User: The target is the SprT-like domain-containing protein from Capnocytophaga canimorsus, and the binder is a 64-residue miniprotein. No assay stands behind any of this: the structures and the effects on binding are all a model's predictions.
Target sequence: MKDTFFIRLLNDVLKRDKLEKHLKKVIAYTFEQMEKYEVDYTLFFTKSRRYKGCCFGATKKIALVLTYGRSNFYYNLADVKNTILHEIAHAVVGVRYGHRKEWQDKAREMGVTWTKKYRR
Starting binder, the first current lead: VDDPNSERGRRKRRLREYAERYGPDEAAEAQDDTMAPLMSREERARIFDEVMMEILLEDLLAGL

Modelled complex:
Amino acid sequence: MKDTFFIRLLNDVLKRDKLEKHLKKVIAYTFEQMEKYEVDYTLFFTKSRRYKGCCFGATKKIALVLTYGRSNFYYNLADVKNTILHEIAHAVVGVRYGHRKEWQDKAREMGVTWTKKYRR
Amino acid sequence: VDDPNSERGRRKRRLREYAERYGPDEAAEAQDDTMAPLMSREERARIFDEVMMEILLEDLLAGL
């Protein structure tokens, strides 16, 4: 688990003191929240033009993007924290529910915010 | 790697089309609705993970 975080950090981090400090905060927050909600998922970082994060229910992984769209780094800590909680909510209720009521109820309880209207 | 003409391969292709069009969470919902009678929840979860990992890998490689 720890080795996976270090390897991904080193592979995707080119060298920036601000990015390193940001990622340390993100990793610490993620461990804290996973412990709180009693899920044991592996966090890894990637790039995506399409998604800020993704929850992998069968393999128990959460992806978080460092580069989203045209941005090279994910600097807004509040947005990153919200994304992590969004994905942890999927881990808690089950990925198969998508954004149905089950996810929405848990996400609201966790303090997750979202702007897209989900119906179901 | 699944044979694209197999039942599993066809299901992965459908799921990918959904994920690309509507996003991963909508695809997860659709898979639960459309595949439930024919495939276990564990199998559906594995297929979802495989498809989304493939998409994310493509995004990563395209950013190089």
The first variant carries two edits, E20A in the binder's helix 1 and D25R at the start of its helix 2. How does it do?

Expert: It underperforms the current lead in silico, so the lead stays. Binder Glu20 only grazes the target's Arg50 and Tyr51, and Ala20 has no lasting contact. Asp25 hydrogen-bonds to target His90 and His99; Arg25 instead bonds to His86 and forms a salt bridge with Glu87. Elsewhere, backbone hydrogen bonds from binder Ala19 to Tyr51 and from Glu29 to Arg100 disappear. Those losses may outweigh the new salt bridge, but the two edits can't be separated.

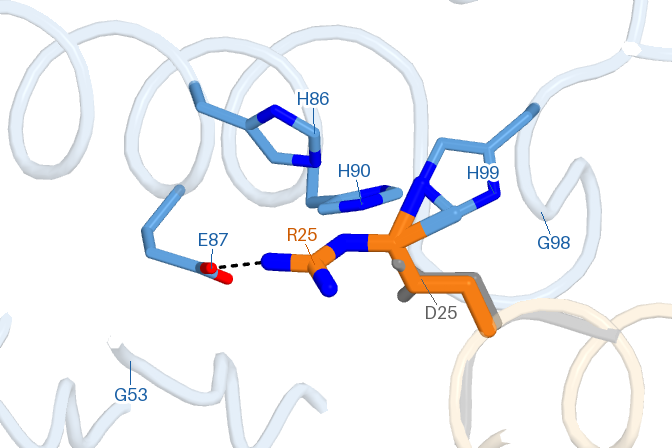
D25R in close-up, with the old side chain gray, the new one orange, and target residues including His86, Glu87, His90 and His99 blue. Each close-up shows one of several predicted models, with close polar atoms joined by dashes; only those that persist from model to model count as bonds in the text.

User: Back to position 20, this time with E20L alone. Does a larger nonpolar side chain change the picture?

Expert: Predicted affinity increases, and this variant becomes the current lead. Leu20 packs on the target's Arg50, which Glu20 hardly met. Nearby, binder Leu56 now packs on Tyr51 and Asp59 on Arg50, while binder Arg16 no longer sits close to the like-charged Arg50. A plausible reason is that leucine offers a nonpolar surface to the long carbon chain of arginine.

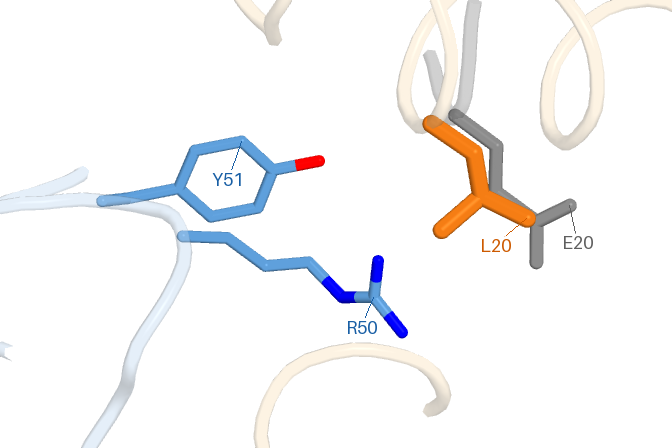
E20L in close-up, with the target's Arg50 and Tyr51.

User: Next is P24Y, at the start of helix 2. What does the model say?

Expert: The variant is much less likely to bind, by the model, and is dropped. Pro24 packs on the target's Tyr51 in the current lead. With Tyr24, the model cannot settle on how the binder docks, so there are no new contacts to read. Tyrosine is much larger than proline, and the space here may not admit it.

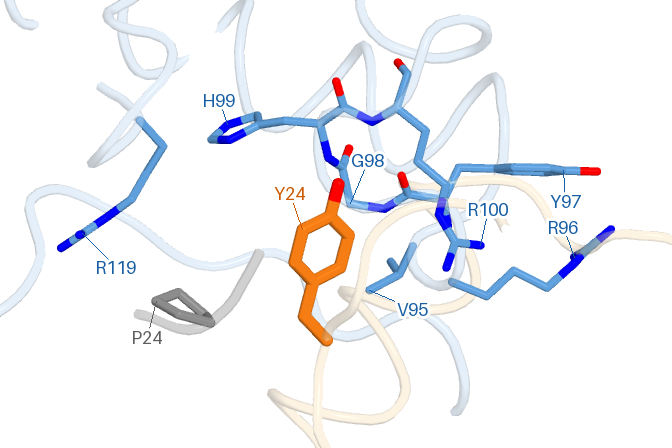
P24Y laid onto the earlier design's pose, near target residues including Val95, Arg96, His99 and Arg100.

User: What about L64I, at the binder's last residue, in the loose tail after helix 3?

Expert: It scores level with the current lead, which is kept. Leu64 has no lasting contact with the target, whereas Ile64 packs on the target's Arg49. One extra contact at the chain's end brings no predicted gain, perhaps because the two side chains are so alike in size and polarity.

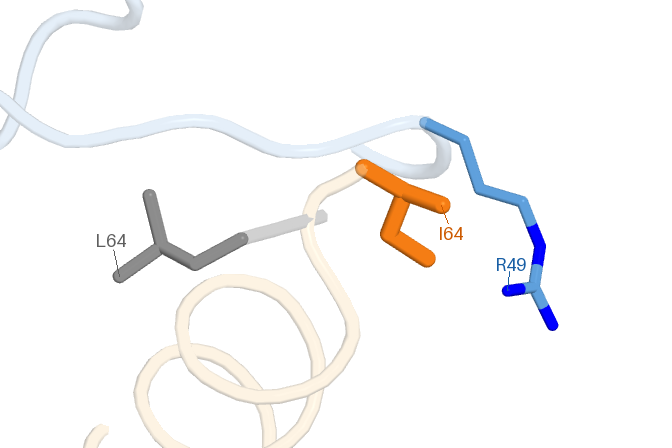
L64I, with the old binder laid onto the new pose, beside the target's Arg49.

User: R46Y, then, in helix 3. How does that compare?

Expert: It falls far below the current lead in the model's ranking, and the lead is unchanged. Arg46 makes only slight contact with the target's Ala58, and the model finds no dependable placement for the Tyr46 variant. The contacts do not explain so large a drop. The edit does remove a positive charge and add an aromatic ring, but which of these matters is unclear.

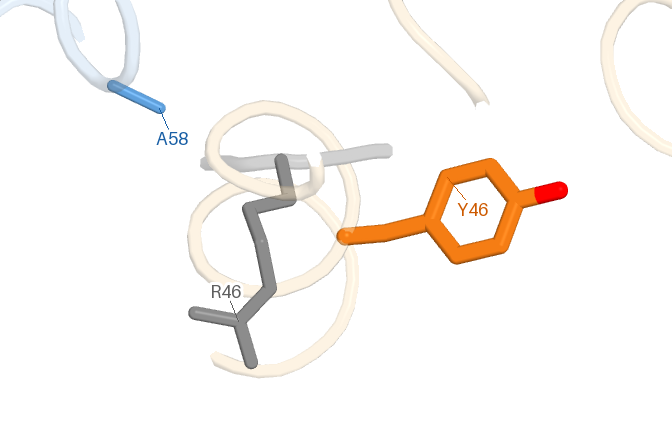
R46Y laid onto the earlier design's pose, near the target's Ala58.

User: Now a pair: D25S in helix 2 and D49Y in the middle of helix 3. Where does it land?

Expert: The modelled interface deteriorates severely, to the point where no docked arrangement can be trusted, so neither edit is kept. Asp25 hydrogen-bonds to the target's His86, His90 and His99 in the current lead. Asp49 is busier: its side chain bonds to the backbone of Gly57, Ala58 and Thr59 and to Thr59 itself, and it packs on Phe56 and Ala58. Tyrosine is bulkier and lacks aspartate's charge, so it probably cannot replace that network, though D25S may share the blame.

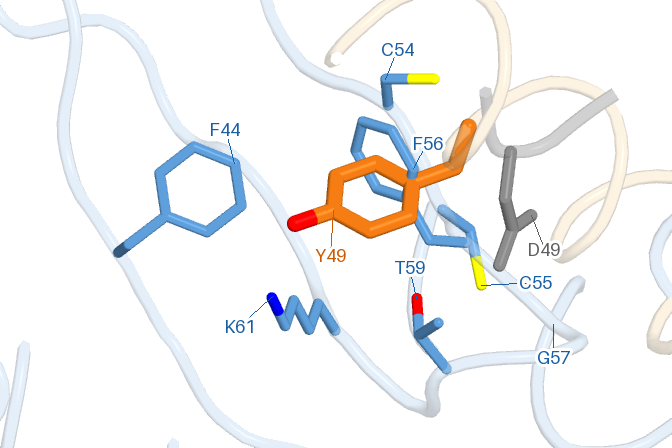
D49Y laid onto the earlier design's pose, near target residues including Phe56, Gly57 and Thr59.

User: Another pair: E29N in helix 2 and D59E near the end of helix 3. Better or worse?

Expert: Worse: this variant scores below the current lead, which stays. Glu29 bonds to the backbone of the target's His99 and packs on Gly98 and Arg100, and its own backbone bonds to Arg100. Asn29 keeps the Arg100 packing but has just one hydrogen bond, to the backbone of Gly98. Glu59 preserves what Asp59 does, a hydrogen bond to Ser48 and a salt bridge with Arg50, and adds a bond to the backbone of Arg49. The shorter Asn29 is therefore the likelier weak point, although the edits were not tried apart.

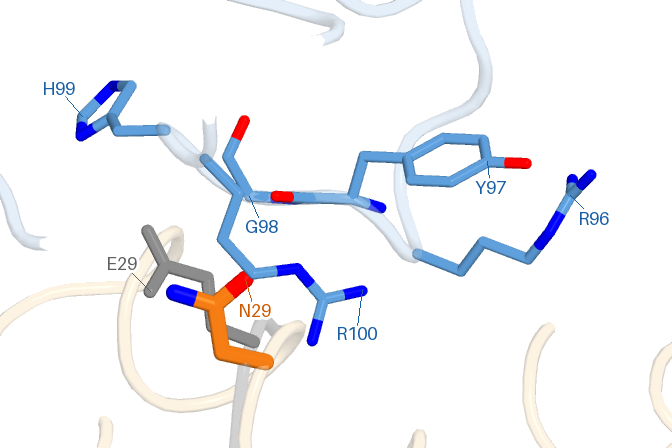
E29N in close-up, with target residues including Tyr97, Gly98, His99 and Arg100.

User: D25A and D32N together take a negative charge off helix 2 at two places. What happens?

Expert: This variant outperforms the current lead in silico and replaces it, carrying both edits forward. Ala25 gives up the histidine hydrogen bonds but still packs on the target's Gly98 and His99. Asn32 loses a salt bridge with Arg100 yet keeps its packing on Arg96. Binder Glu26 gains a salt bridge with Lys116, while the Glu29 backbone bond to Arg100 and Ile55's packing on Tyr51 are lost. On a simple count of contacts the gain is unexpected; perhaps burying fewer charges costs less. The credit belongs to the pair.

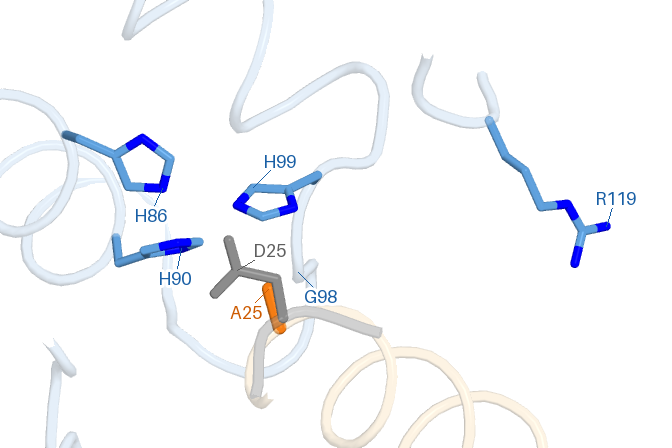
D25A in close-up, with target residues including His86, His90, Gly98 and His99.

User: Position 25 again, now A25V, combined with D59P in helix 3. Is that an improvement?

Expert: No, predicted affinity decreases sharply and the current lead holds. Ala25 packs on the target's Gly98 and His99; Asp59 bonds to Ser48 and pairs with Arg50. The model gives no reliable docked pose for the variant. Proline commonly disrupts a helix and cannot supply aspartate's charge, so D59P is a likely culprit, but A25V is not cleared.

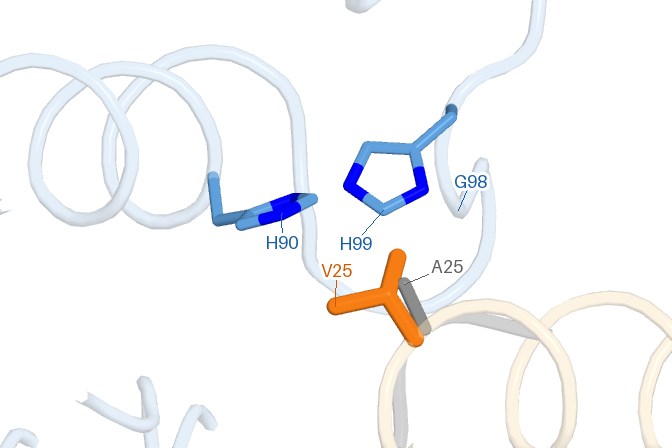
A25V in close-up, with the target's His90, Gly98 and His99.

User: Next, two phenylalanines: A19F in helix 1 and G23F in the loop leading to helix 2. How do they fare?

Expert: Together they make the variant far less likely to bind, by the model, and the current lead remains. Ala19's backbone hydrogen-bonds to the target's Tyr51, and Gly23 lies close to the same residue with only slight contact. No firm pose emerges once both are phenylalanine. Two large rings so near Tyr51 may crowd the helix against it, though either one alone might be enough.

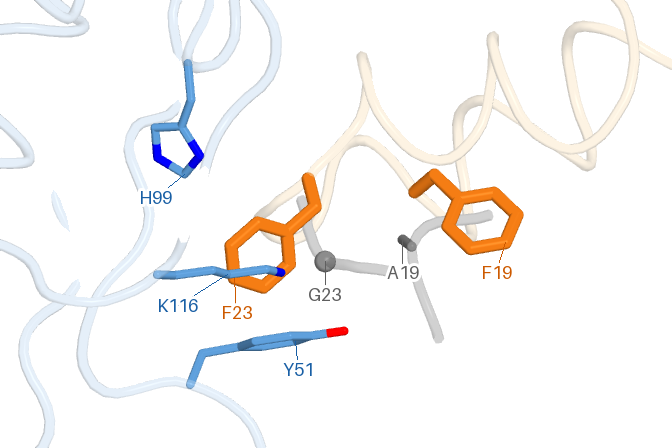
A19F and G23F laid onto the earlier design's pose, near the target's Tyr51, His99 and Lys116.

User: E29R and T34E, both in helix 2, come next. What is the verdict?

Expert: The modelled interface improves, and the variant is the new current lead with both edits. Arg29 gives up Glu29's salt bridge with the target's Arg100 and its bond to the backbone of His99, but packs on Tyr97 and Arg100. Residue 34 has no lasting contact before or after. Binder Ile55 packs on Tyr51 again, while Glu26 loses its contacts with His99 and Lys116. Arginine often packs well against aromatic rings, which may help at Tyr97, but T34E could contribute too.

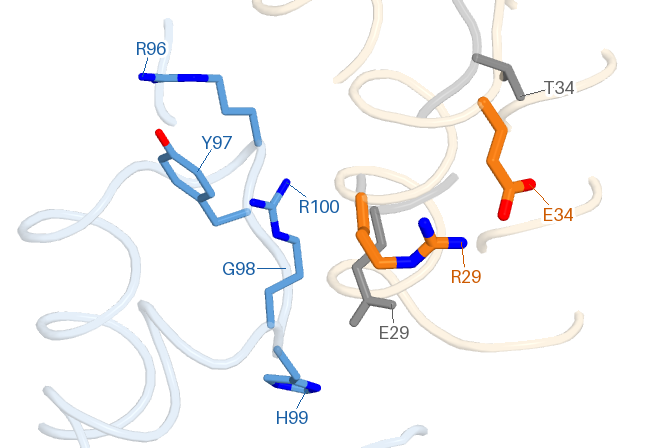
E29R and T34E in close-up, with target residues including Arg96, Tyr97, His99 and Arg100.

User: F48M, in helix 3, swaps an aromatic ring for a flexible chain. Does it matter?

Expert: Hardly: the model ranks the two about equal, and the current lead is retained. Phe48 packs on the target's Val95, and Met48 has no lasting contact there. Since both side chains are nonpolar and the score barely moves, that one contact seems to carry little of the predicted binding.

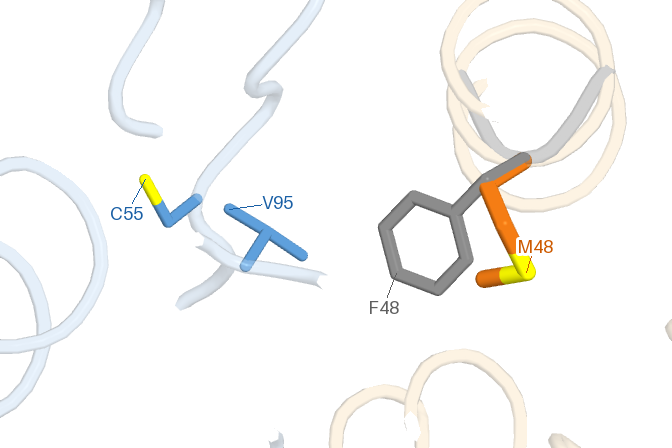
F48M in close-up, with the target's Cys55 and Val95.

User: D59A and L64F are paired next, near the end of the chain. What does the model predict?

Expert: It places the variant far below the current lead, so nothing changes. Asp59 bonds to the target's Ser48 and forms a salt bridge with Arg50, while Leu64 has no lasting contact. The variant's docking can't be predicted with confidence. Alanine can make neither of Asp59's polar contacts, which probably hurts, but the larger Phe64 was not tested separately.

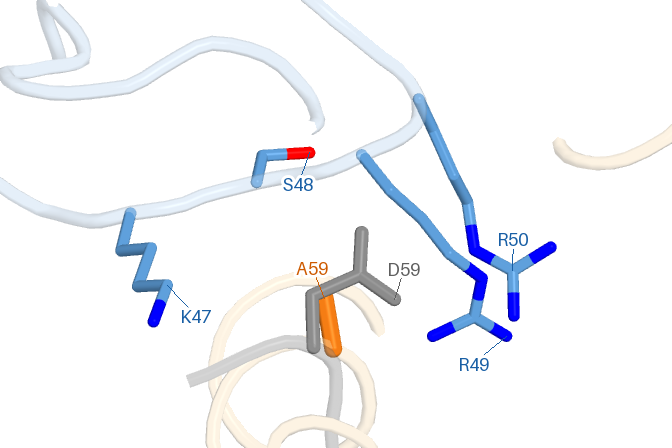
D59A laid onto the earlier design's pose, near the target's Lys47, Ser48, Arg49 and Arg50.

User: A28Y puts a large side chain in the middle of helix 2. Does the extra surface help?

Expert: It does not; the variant underperforms badly in silico and is set aside. Tyr28 keeps Ala28's packing on the target's Val95 and adds Arg96. In exchange, binder Asn32 loses Arg96, Ile55 loses Tyr51 and Asp59 loses its packing on Arg50, while Arg29 ends up close to the like-charged Arg100. The bulk of tyrosine probably shifts its neighbors out of place.

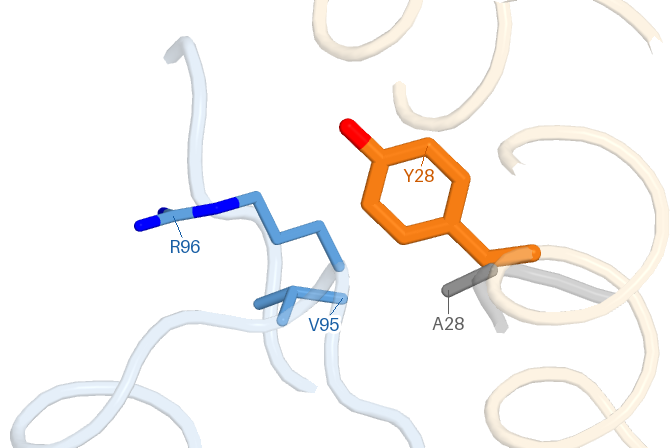
A28Y in close-up, with the target's Val95 and Arg96.

User: Another double: D33Q in helix 2 with R46F in helix 3. How does it rank?

Expert: Below the current lead, which therefore stands. Asp33 forms a salt bridge with the target's Arg100; Gln33 is uncharged and has no lasting contact. Phe46 does pack on Ala58, which Arg46 only brushes. Binder Arg29 now lies close to Arg100 as well. Losing the negative charge beside that arginine may explain the drop, though R46F could also play a part.

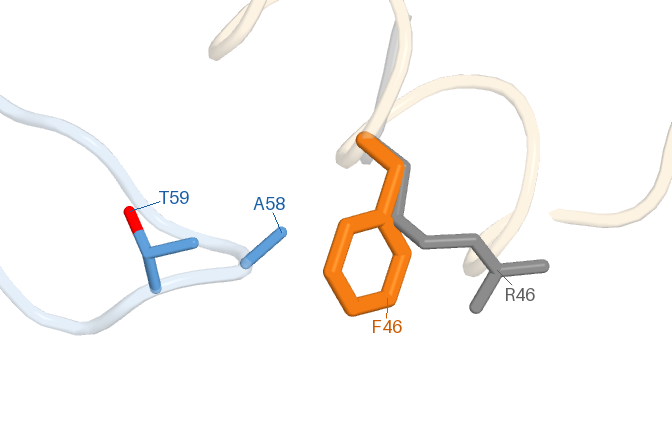
R46F in close-up, with the target's Ala58 and Thr59.

User: And N32D, which restores the original aspartate in helix 2?

Expert: Predicted affinity decreases, and the current lead keeps Asn32. Asp32 packs on the target's Arg96 just as Asn32 does, but its old salt bridge with Arg100 does not return. Arg29 loses Tyr97 and sits close to the like-charged Arg100. The restored charge may disturb how Arg29 settles; in any case, this single edit shows that the model prefers asparagine in this setting.

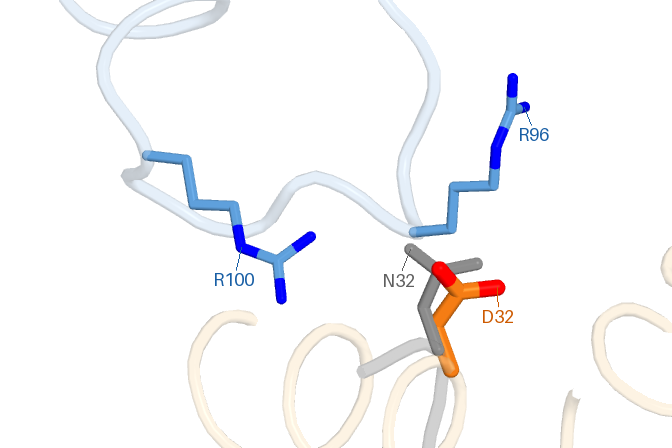
N32D in close-up, with the target's Arg96 and Arg100.

User: Which design comes out best, and what does this target want from a binder?

Expert: The best is the current lead, with E20L, D25A, E29R, D32N and T34E. The model ranks it far above the start and is confident of its interface.
Final binder: VDDPNSERGRRKRRLREYALRYGPAEAARAQNDEMAPLMSREERARIFDEVMMEILLEDLLAGL

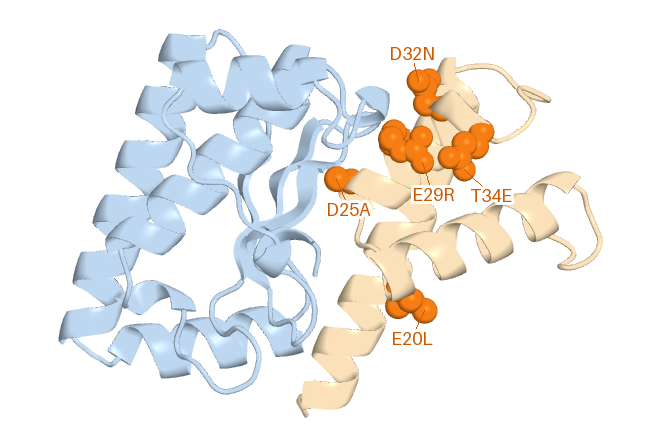
The whole final complex, target pale blue and binder pale orange, with the side chains that differ from the start as orange spheres.

The predictions favor selective use of charge. Asp59 suits the target's Ser48 and Arg50: glutamate keeps those contacts, while the variants with alanine or proline there collapse, each alongside a second edit. Asp49 serves the backbone of Gly57 to Thr59, and Asp33 pairs with Arg100; both look worth keeping, though each was only changed in company. At 32, neutral asparagine is preferred to aspartate. At 25, alanine arrived in a winning pair, so its own share is unknown.

Nonpolar contact matters too. Leu20 against Arg50 is a clear predicted gain, and Met52, Met53 and Leu56, never edited, cover Tyr51, Cys54 and Phe56 between them. Arg29 reaches Tyr97 and Arg100, though it came with T34E.

Avoid bulk where helix 2 lies close: tyrosine at 24 or 28 is heavily penalized, and phenylalanines at 19 and 23 fail as a pair. Keep Arg46 as well, since tyrosine there fails for reasons the contacts don't show. Positions 48 and 64 tolerate a similar nonpolar residue, so they are less promising places to seek gains.